Side-chain changes in a minibinder against a Mycolicibacterium DUF3168 domain-containing protein

Target: MTVVAPDVEELAKGCTADALAGQGLSWPVKDRTPDPRPARFVKLIVTGGRKGNLRIAQYLVTARVHTPLGEAAECGRVAREIAGALEWASETDSPVARTNVESCARLDDPDLKETAVYQVVVSWLIAIPV

Starting binder: SRKELIDEIIKKLREKAKENGVEEEVQEPIEVYEKSFRKMNYSSELMNEMRDDLIDYIYEQREELERRRNQ

Predicted starting complex, target first:
């Protein structure tokens, strides 16, 4: 039986979108800032890969949650919900085996003066069969 | 049964880690393997291959520890 490597980026996007939907939100979840830029969106970046000679890969899932500056409290609350959802991936039917929330903190972008930004970083360990 | 195979593999890995004094160094890989074996539908052949890979890794970690003690 052939087992294929998981699409980790799509898995992380799905987890994030589901967390937003659970809050009644449909904010875009994209790997690039959309053009035109929405007032509310999540930029999601997945980095990492296979480790040594084991069939385990470590990924860092980074989610940057953007809202208008006046909504910074909601930005932070949504960031914490996303962090929880990404952390919970190890307990679902997903290929994610271990998770750790590395940070969930405000990270204002000096080029985005009217925007609140929170950054979530969660590490994922995933077994990669051949 | 598949559950029994997984239990046996994980038991062997933990015993091998203890015998080689590298329990801390390999705890995370063993836990990842166990979680993955129980969640995913891997064949017994694949799980045995992954077991053997981790046993080799255990020996590498023992040798790395011995090398560091000798520096």
């Amino acid at each position: 039986m052939t087992v294929v490597a998981p699409d980790v980026e799509e898995l992380a996007k799905g987890c994030t979108a589901d967390a937003l939907a659970g809050q009644g939100l449909s904010w875009p979840v994209k790997d690039r800032t959309p053009d035109p830029r929405p007032a509310r969106f999540v930029k999601l970046i997945v980095t990492g890969g296979r480790k040594g000679n084991l069939r385990i890969a470590q990924y860092l899932v980074t989610a940057r949650v953007h809202t208008p500056l006046g909504e910074a409290a909601e930005c932070g609350r949504v960031a914490r919900e996303i962090a929880g959802a990404l952390e919970w991936a190890s307990e679902t039917d997903s290929p994610v085996a271990r998770t750790n929330v590395e940070s969930c903190a405000r990270l204002d972008d000096p080029d985005l003066k009217e925007t609140a930004v929170y950054q979530v970083v969660v590490s994922w360990l995933i077994a990669i069969p051949v | 049964s598949r559950k029994e195979l997984i239990d046996e593999i994980i038991k062997k890995l933990r015993e091998k880690a203890k015998e080689n004094g590298v329990e801390e160094e390999v705890q995370e890989p063993i836990e990842v393997y166990e979680k993955s074996f129980r969640k995913m539908n891997y064949s017994s052949e694949l799980m045995n291959e992954m077991r053997d890979d981790l046993i080799d890794y255990i020996y590498e970690q023992r040798e790395e520890l011995e090398r560091r003690r000798n520096q």

The site on the target comprised a strand surface (I56, A97, R98, L125, A127), a short helical stretch (A89 to E91) and loops including N53 to R55, T92 to V96 and P129. The 71-residue binder faced it with helices 2 and 3 and the loop between them. Nothing was assayed: all structures and effects on binding were computed. Each mutant was made from the best design so far, which I call the template.

For L54→M, predicted binding was steady. Binder L54, in helix 3, lay against the target's own L54, and methionine did the same. Either greasy side chain seemed adequate, and the template kept leucine.

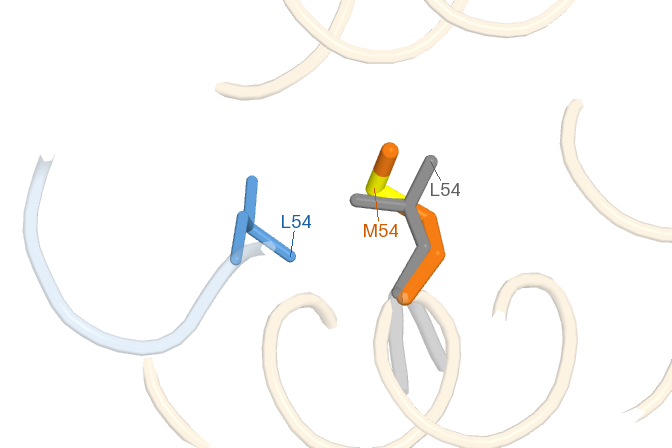
Binder L54→M beside target L54, with the old side chain gray, the new one orange and target residues blue. Throughout, dashed lines are the polar contacts of just the one model drawn; only those that persist from model to model count as bonds in the text.

According to the prediction, M40→E bound about as well as the template. Methionine in the binder's loop had rested on target P95, whereas glutamate only grazed S94 and P95. That packing apparently contributed little, and the change was not kept.

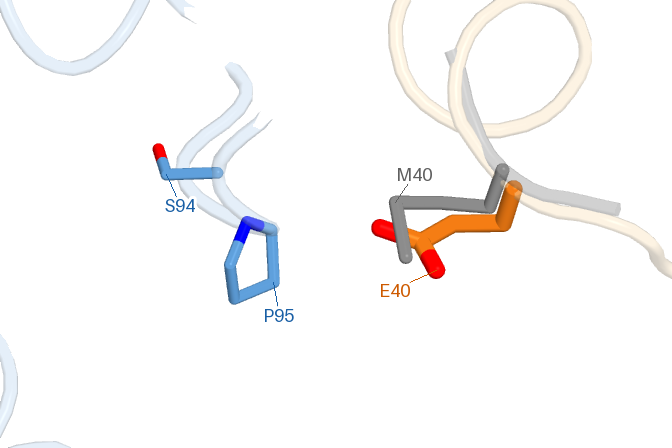
Binder M40→E with target S94 and P95.

With E31→L/K35→Y applied, binding was expected to weaken. These helix 2 residues had formed salt bridges, E31 with target R98 and K35 with target E91. Leucine still touched R98 and tyrosine kept the packing on target A97, but neither could pair charges. Losing the bridges was the likely cost, though it could not be divided between the two changes. Both were dropped.

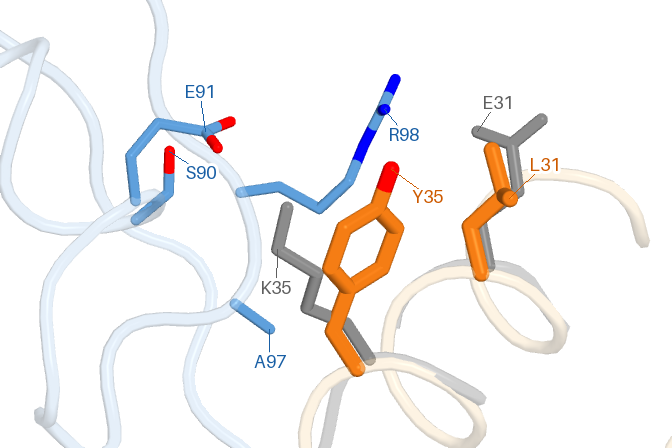
Binder E31→L/K35→Y with target S90, E91, A97 and R98.

For L46→I, the model expected binding to rise. Both side chains packed from helix 3 onto target P129, but in the mutant, binder M50 reached that proline too. Branching closer to the backbone may have given a snugger nonpolar fit. This became the template.

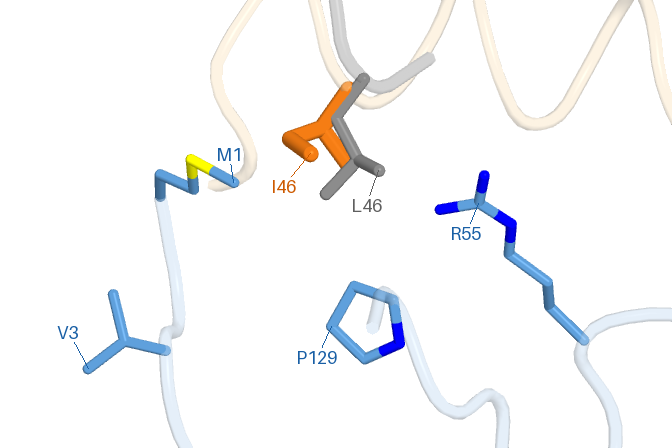
Binder L46→I with target M1, V3, R55 and P129.

V32→Y came out as a far looser binder in the prediction. Valine in helix 2 had nestled among target I56, A97 and L125, and the tyrosine mutant could not be placed reliably on the target. The ring was probably too large for that hydrophobic patch, so valine stayed.

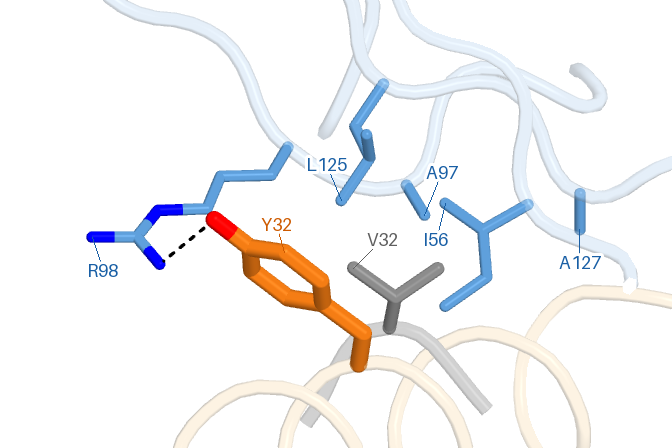
Binder V32→Y with target I56, A97, R98, L125 and A127.

For E28→L, predicted binding was much lower. In the template, this helix 2 glutamate lay along target R98 and L125 and formed a salt bridge with R98. Leucine gave no trustworthy docked arrangement and was discarded. Losing the charge may have mattered, but there were no dependable new contacts to judge from.

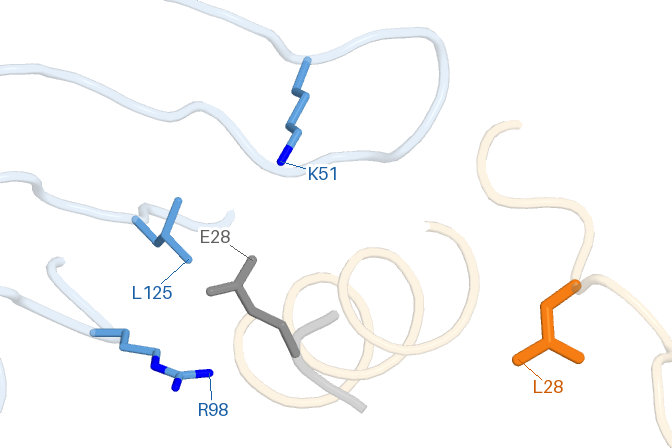
Binder E28→L, overlaid on the template's pose, with target K51, R98 and L125.

The K39→R mutant was predicted to bind much as the template did. Lysine in helix 2 hydrogen-bonded to the backbone of target S90, T92, S94 and V96, and arginine reached the same partners, as might be expected of another long, positive donor facing carbonyl oxygens. Binder K35 picked up a hydrogen bond to the target A97 backbone without clear benefit. Lysine was retained.

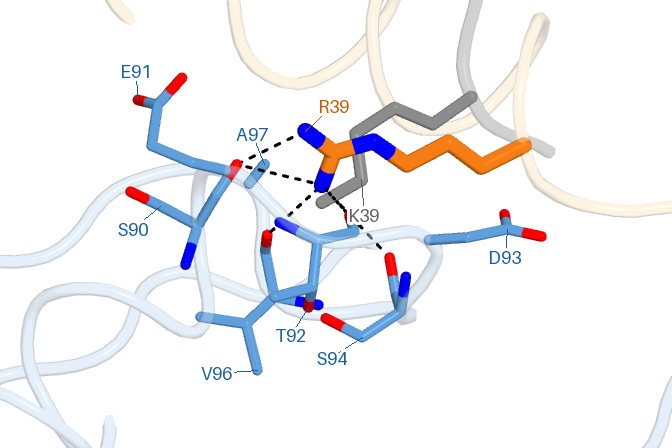
Binder K39→R with target S90 to S94, V96 and A97.

With D53→E applied, the hold on the target was expected to strengthen. Both acids formed a salt bridge from helix 3 to target R55, and binder Y33 now also hydrogen-bonded to the R55 backbone. The extra methylene may have let the charges pair while leaving the tyrosine better placed. E53 joined I46 in the template.

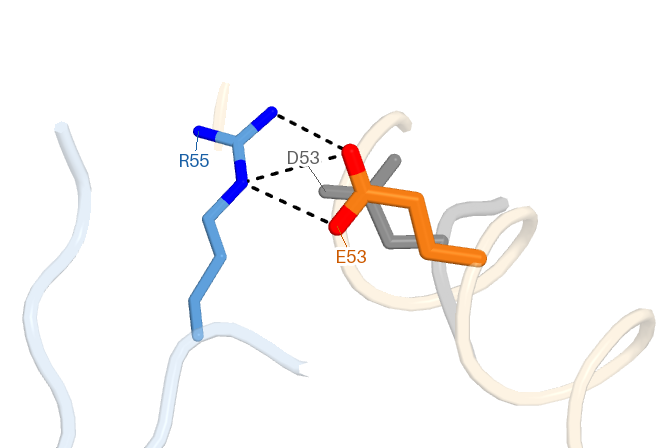
Binder D53→E with target R55.

For L54→M on this updated template, the model expected binding to hold. Methionine again took over the binder leucine's contact with target L54 and added nothing, so leucine remained.

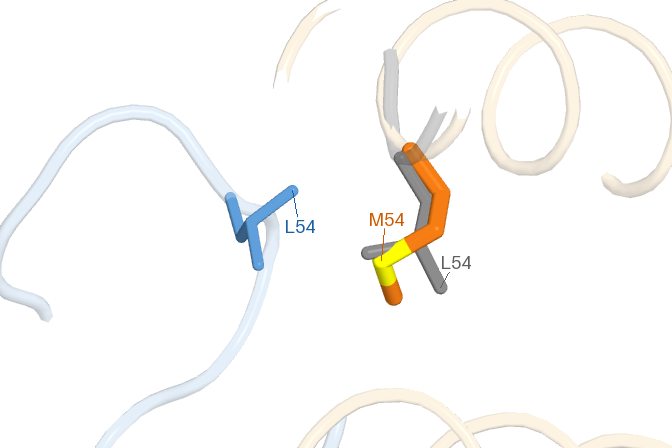
Binder L54→M with target L54.

E28→I was computed to be a much looser binder than the template. Binder E28 by now formed salt bridges with both target K51 and R98, besides packing on R98 and L125. Isoleucine could not pair with those charges, and as with leucine, no convincing complex emerged. The template was unchanged.

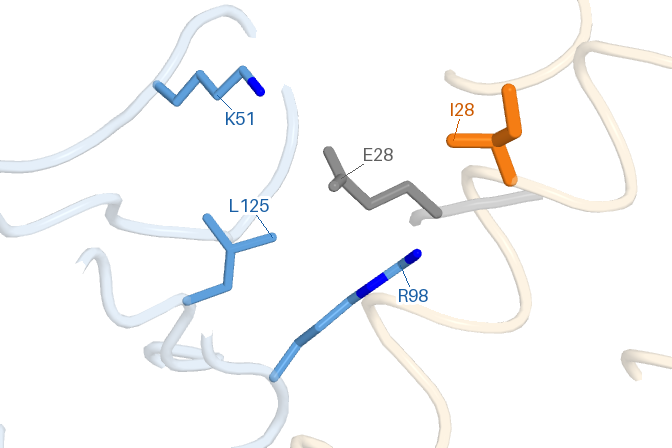
Binder E28→I, overlaid on the template's pose, with target K51, R98 and L125.

For P29→D, predicted binding was lower. Proline in helix 2 sat against target L54, while aspartate touched both L54 and I56. The extra contact presumably did not help because it pressed a charge against nonpolar side chains, and proline's rigidity may have been missed too. Proline stayed.

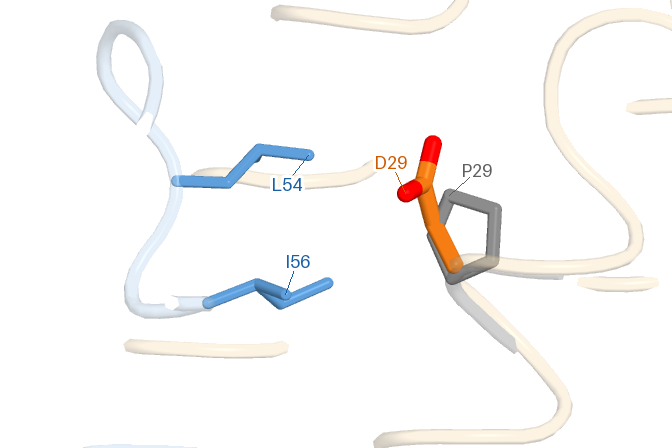
Binder P29→D with target L54 and I56.

According to the prediction, I46→S bound worse than the template. Serine made no lasting contact where isoleucine had met target P129, and binder Y42 and M50 let go of that proline as well. A bulky nonpolar residue at 46 seemed to hold this small cluster together, so isoleucine was kept.

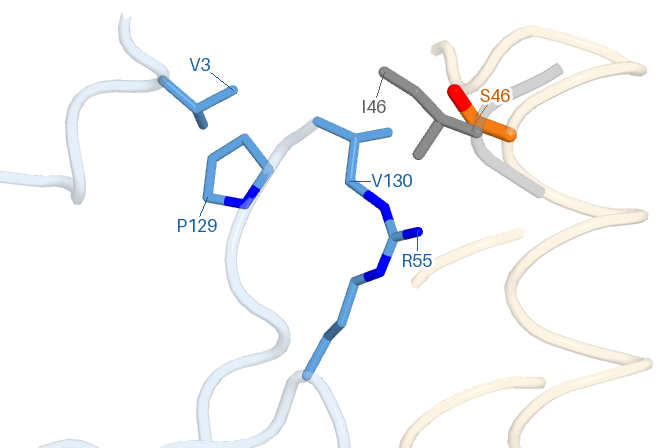
Binder I46→S with target V3, R55, P129 and V130.

With Y33→F applied, binding was expected to weaken. The ring, in helix 2, still packed on target I56, but without the hydroxyl the hydrogen bond to the target R55 backbone was gone. That pointed fairly directly to the value of the bond, and tyrosine remained.

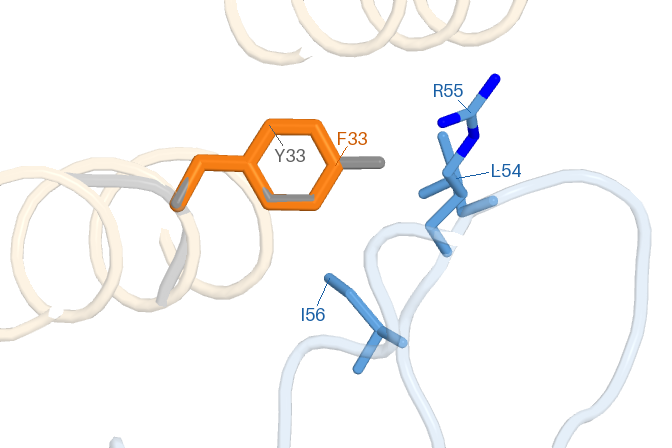
Binder Y33→F with target L54, R55 and I56.

For E28→I/M40→Q, the model expected binding to rise. I28 still packed on target R98 but gave up the L125 contact and the bridges to K51 and R98. Q40 kept the packing on target P95 and added a hydrogen bond to the D93 backbone. Binder K39 also came to rest on D93, while M50 left target P129.

Since E28→I alone had fared so badly on the same template, glutamine evidently made the difference in this background. Its amide can donate a hydrogen bond, which neither methionine nor charged glutamate can. M40→Q was never tried alone, however, so whether I28 helped or was merely tolerated stayed open, and the contacts did not fully explain the reversal. Both changes entered the template.

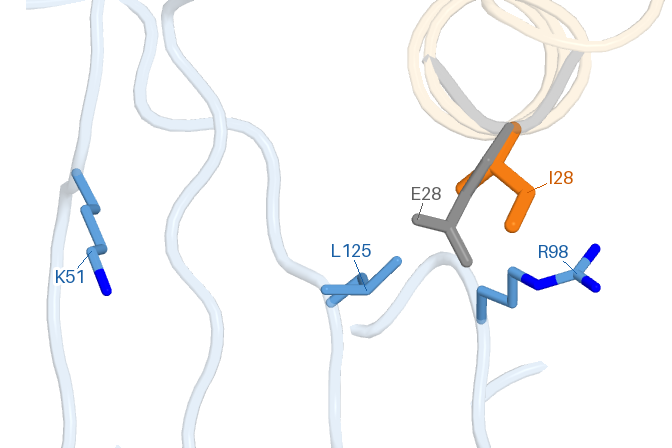
Binder E28→I, from the E28→I/M40→Q mutant, with target K51, R98 and L125.

P29→D on the new template was predicted to be a looser binder. Aspartate again replaced the binder proline's contact on target L54 with contacts on L54 and I56. The repeat supported the idea that this greasy spot disfavored a charge, and the change was left out.

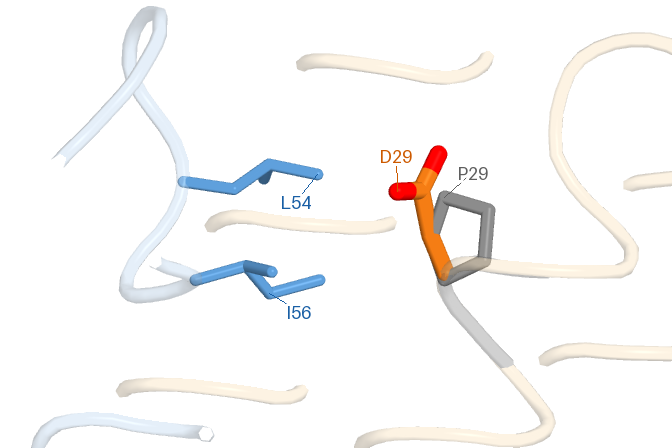
Binder P29→D with target L54 and I56.

For K39→N, computed binding was lower. Asparagine only brushed target T92, D93 and S94, losing lysine's backbone hydrogen bonds, and binder K35 lost its salt bridge to target E91. Given that arginine had been tolerated, the position probably needed length, positive charge or both. Lysine was kept.

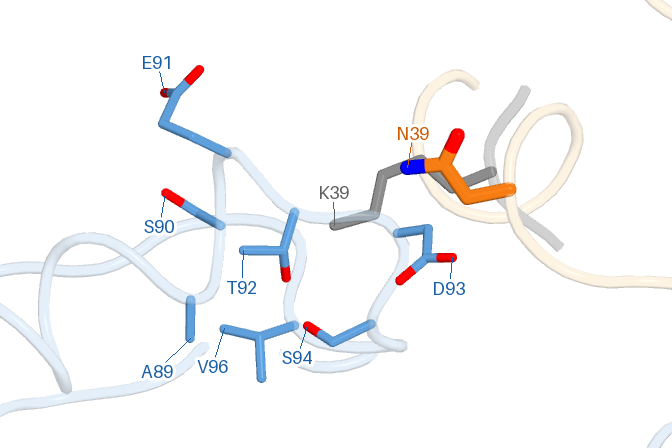
Binder K39→N with target A89 to S94 and V96.

The best design overall carried E28→I/M40→Q/L46→I/D53→E. It was predicted to bind far better than the starting binder, with a confidently modelled interface.

Final binder: SRKELIDEIIKKLREKAKENGVEEEVQIPIEVYEKSFRKQNYSSEIMNEMRDELIDYIYEQREELERRRNQ

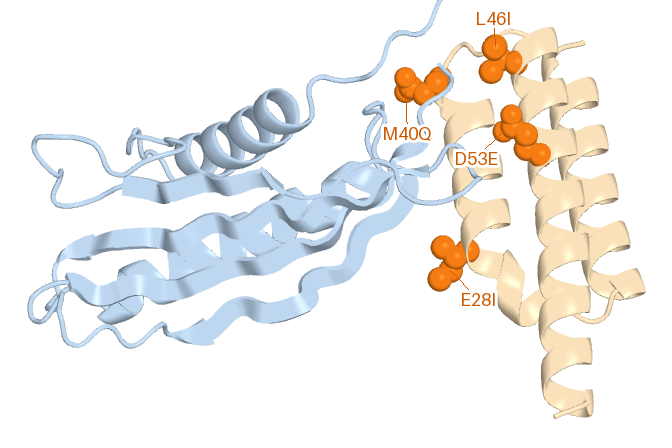
The whole final complex, with the target pale blue, the binder pale orange and side chains that differ from the start as orange spheres.

Taken together, the predictions favored well-fitted nonpolar side chains on the target's hydrophobic patches. That meant binder V32, rather than a large ring, against target I56, A97 and L125, and isoleucine at 46, ahead of leucine or serine, against target P129. Around target L54, they favored proline over aspartate at binder 29 and accepted leucine or methionine at 54.

On the polar parts, they favored side chains able to reach the target's backbone: lysine or arginine at binder 39 for the S90 to V96 stretch, tyrosine at 33 for R55, and glutamine at 40, at least alongside I28, for D93. They also favored complementary charges, with glutamate over aspartate at binder 53 for target R55, and E31 and K35 facing target R98 and E91. The changes to avoid were removing those last two charges together, shortening 39 to asparagine, stripping the hydroxyl from Y33, and making 28 hydrophobic on its own, a substitution that fared well only as I28 paired with Q40.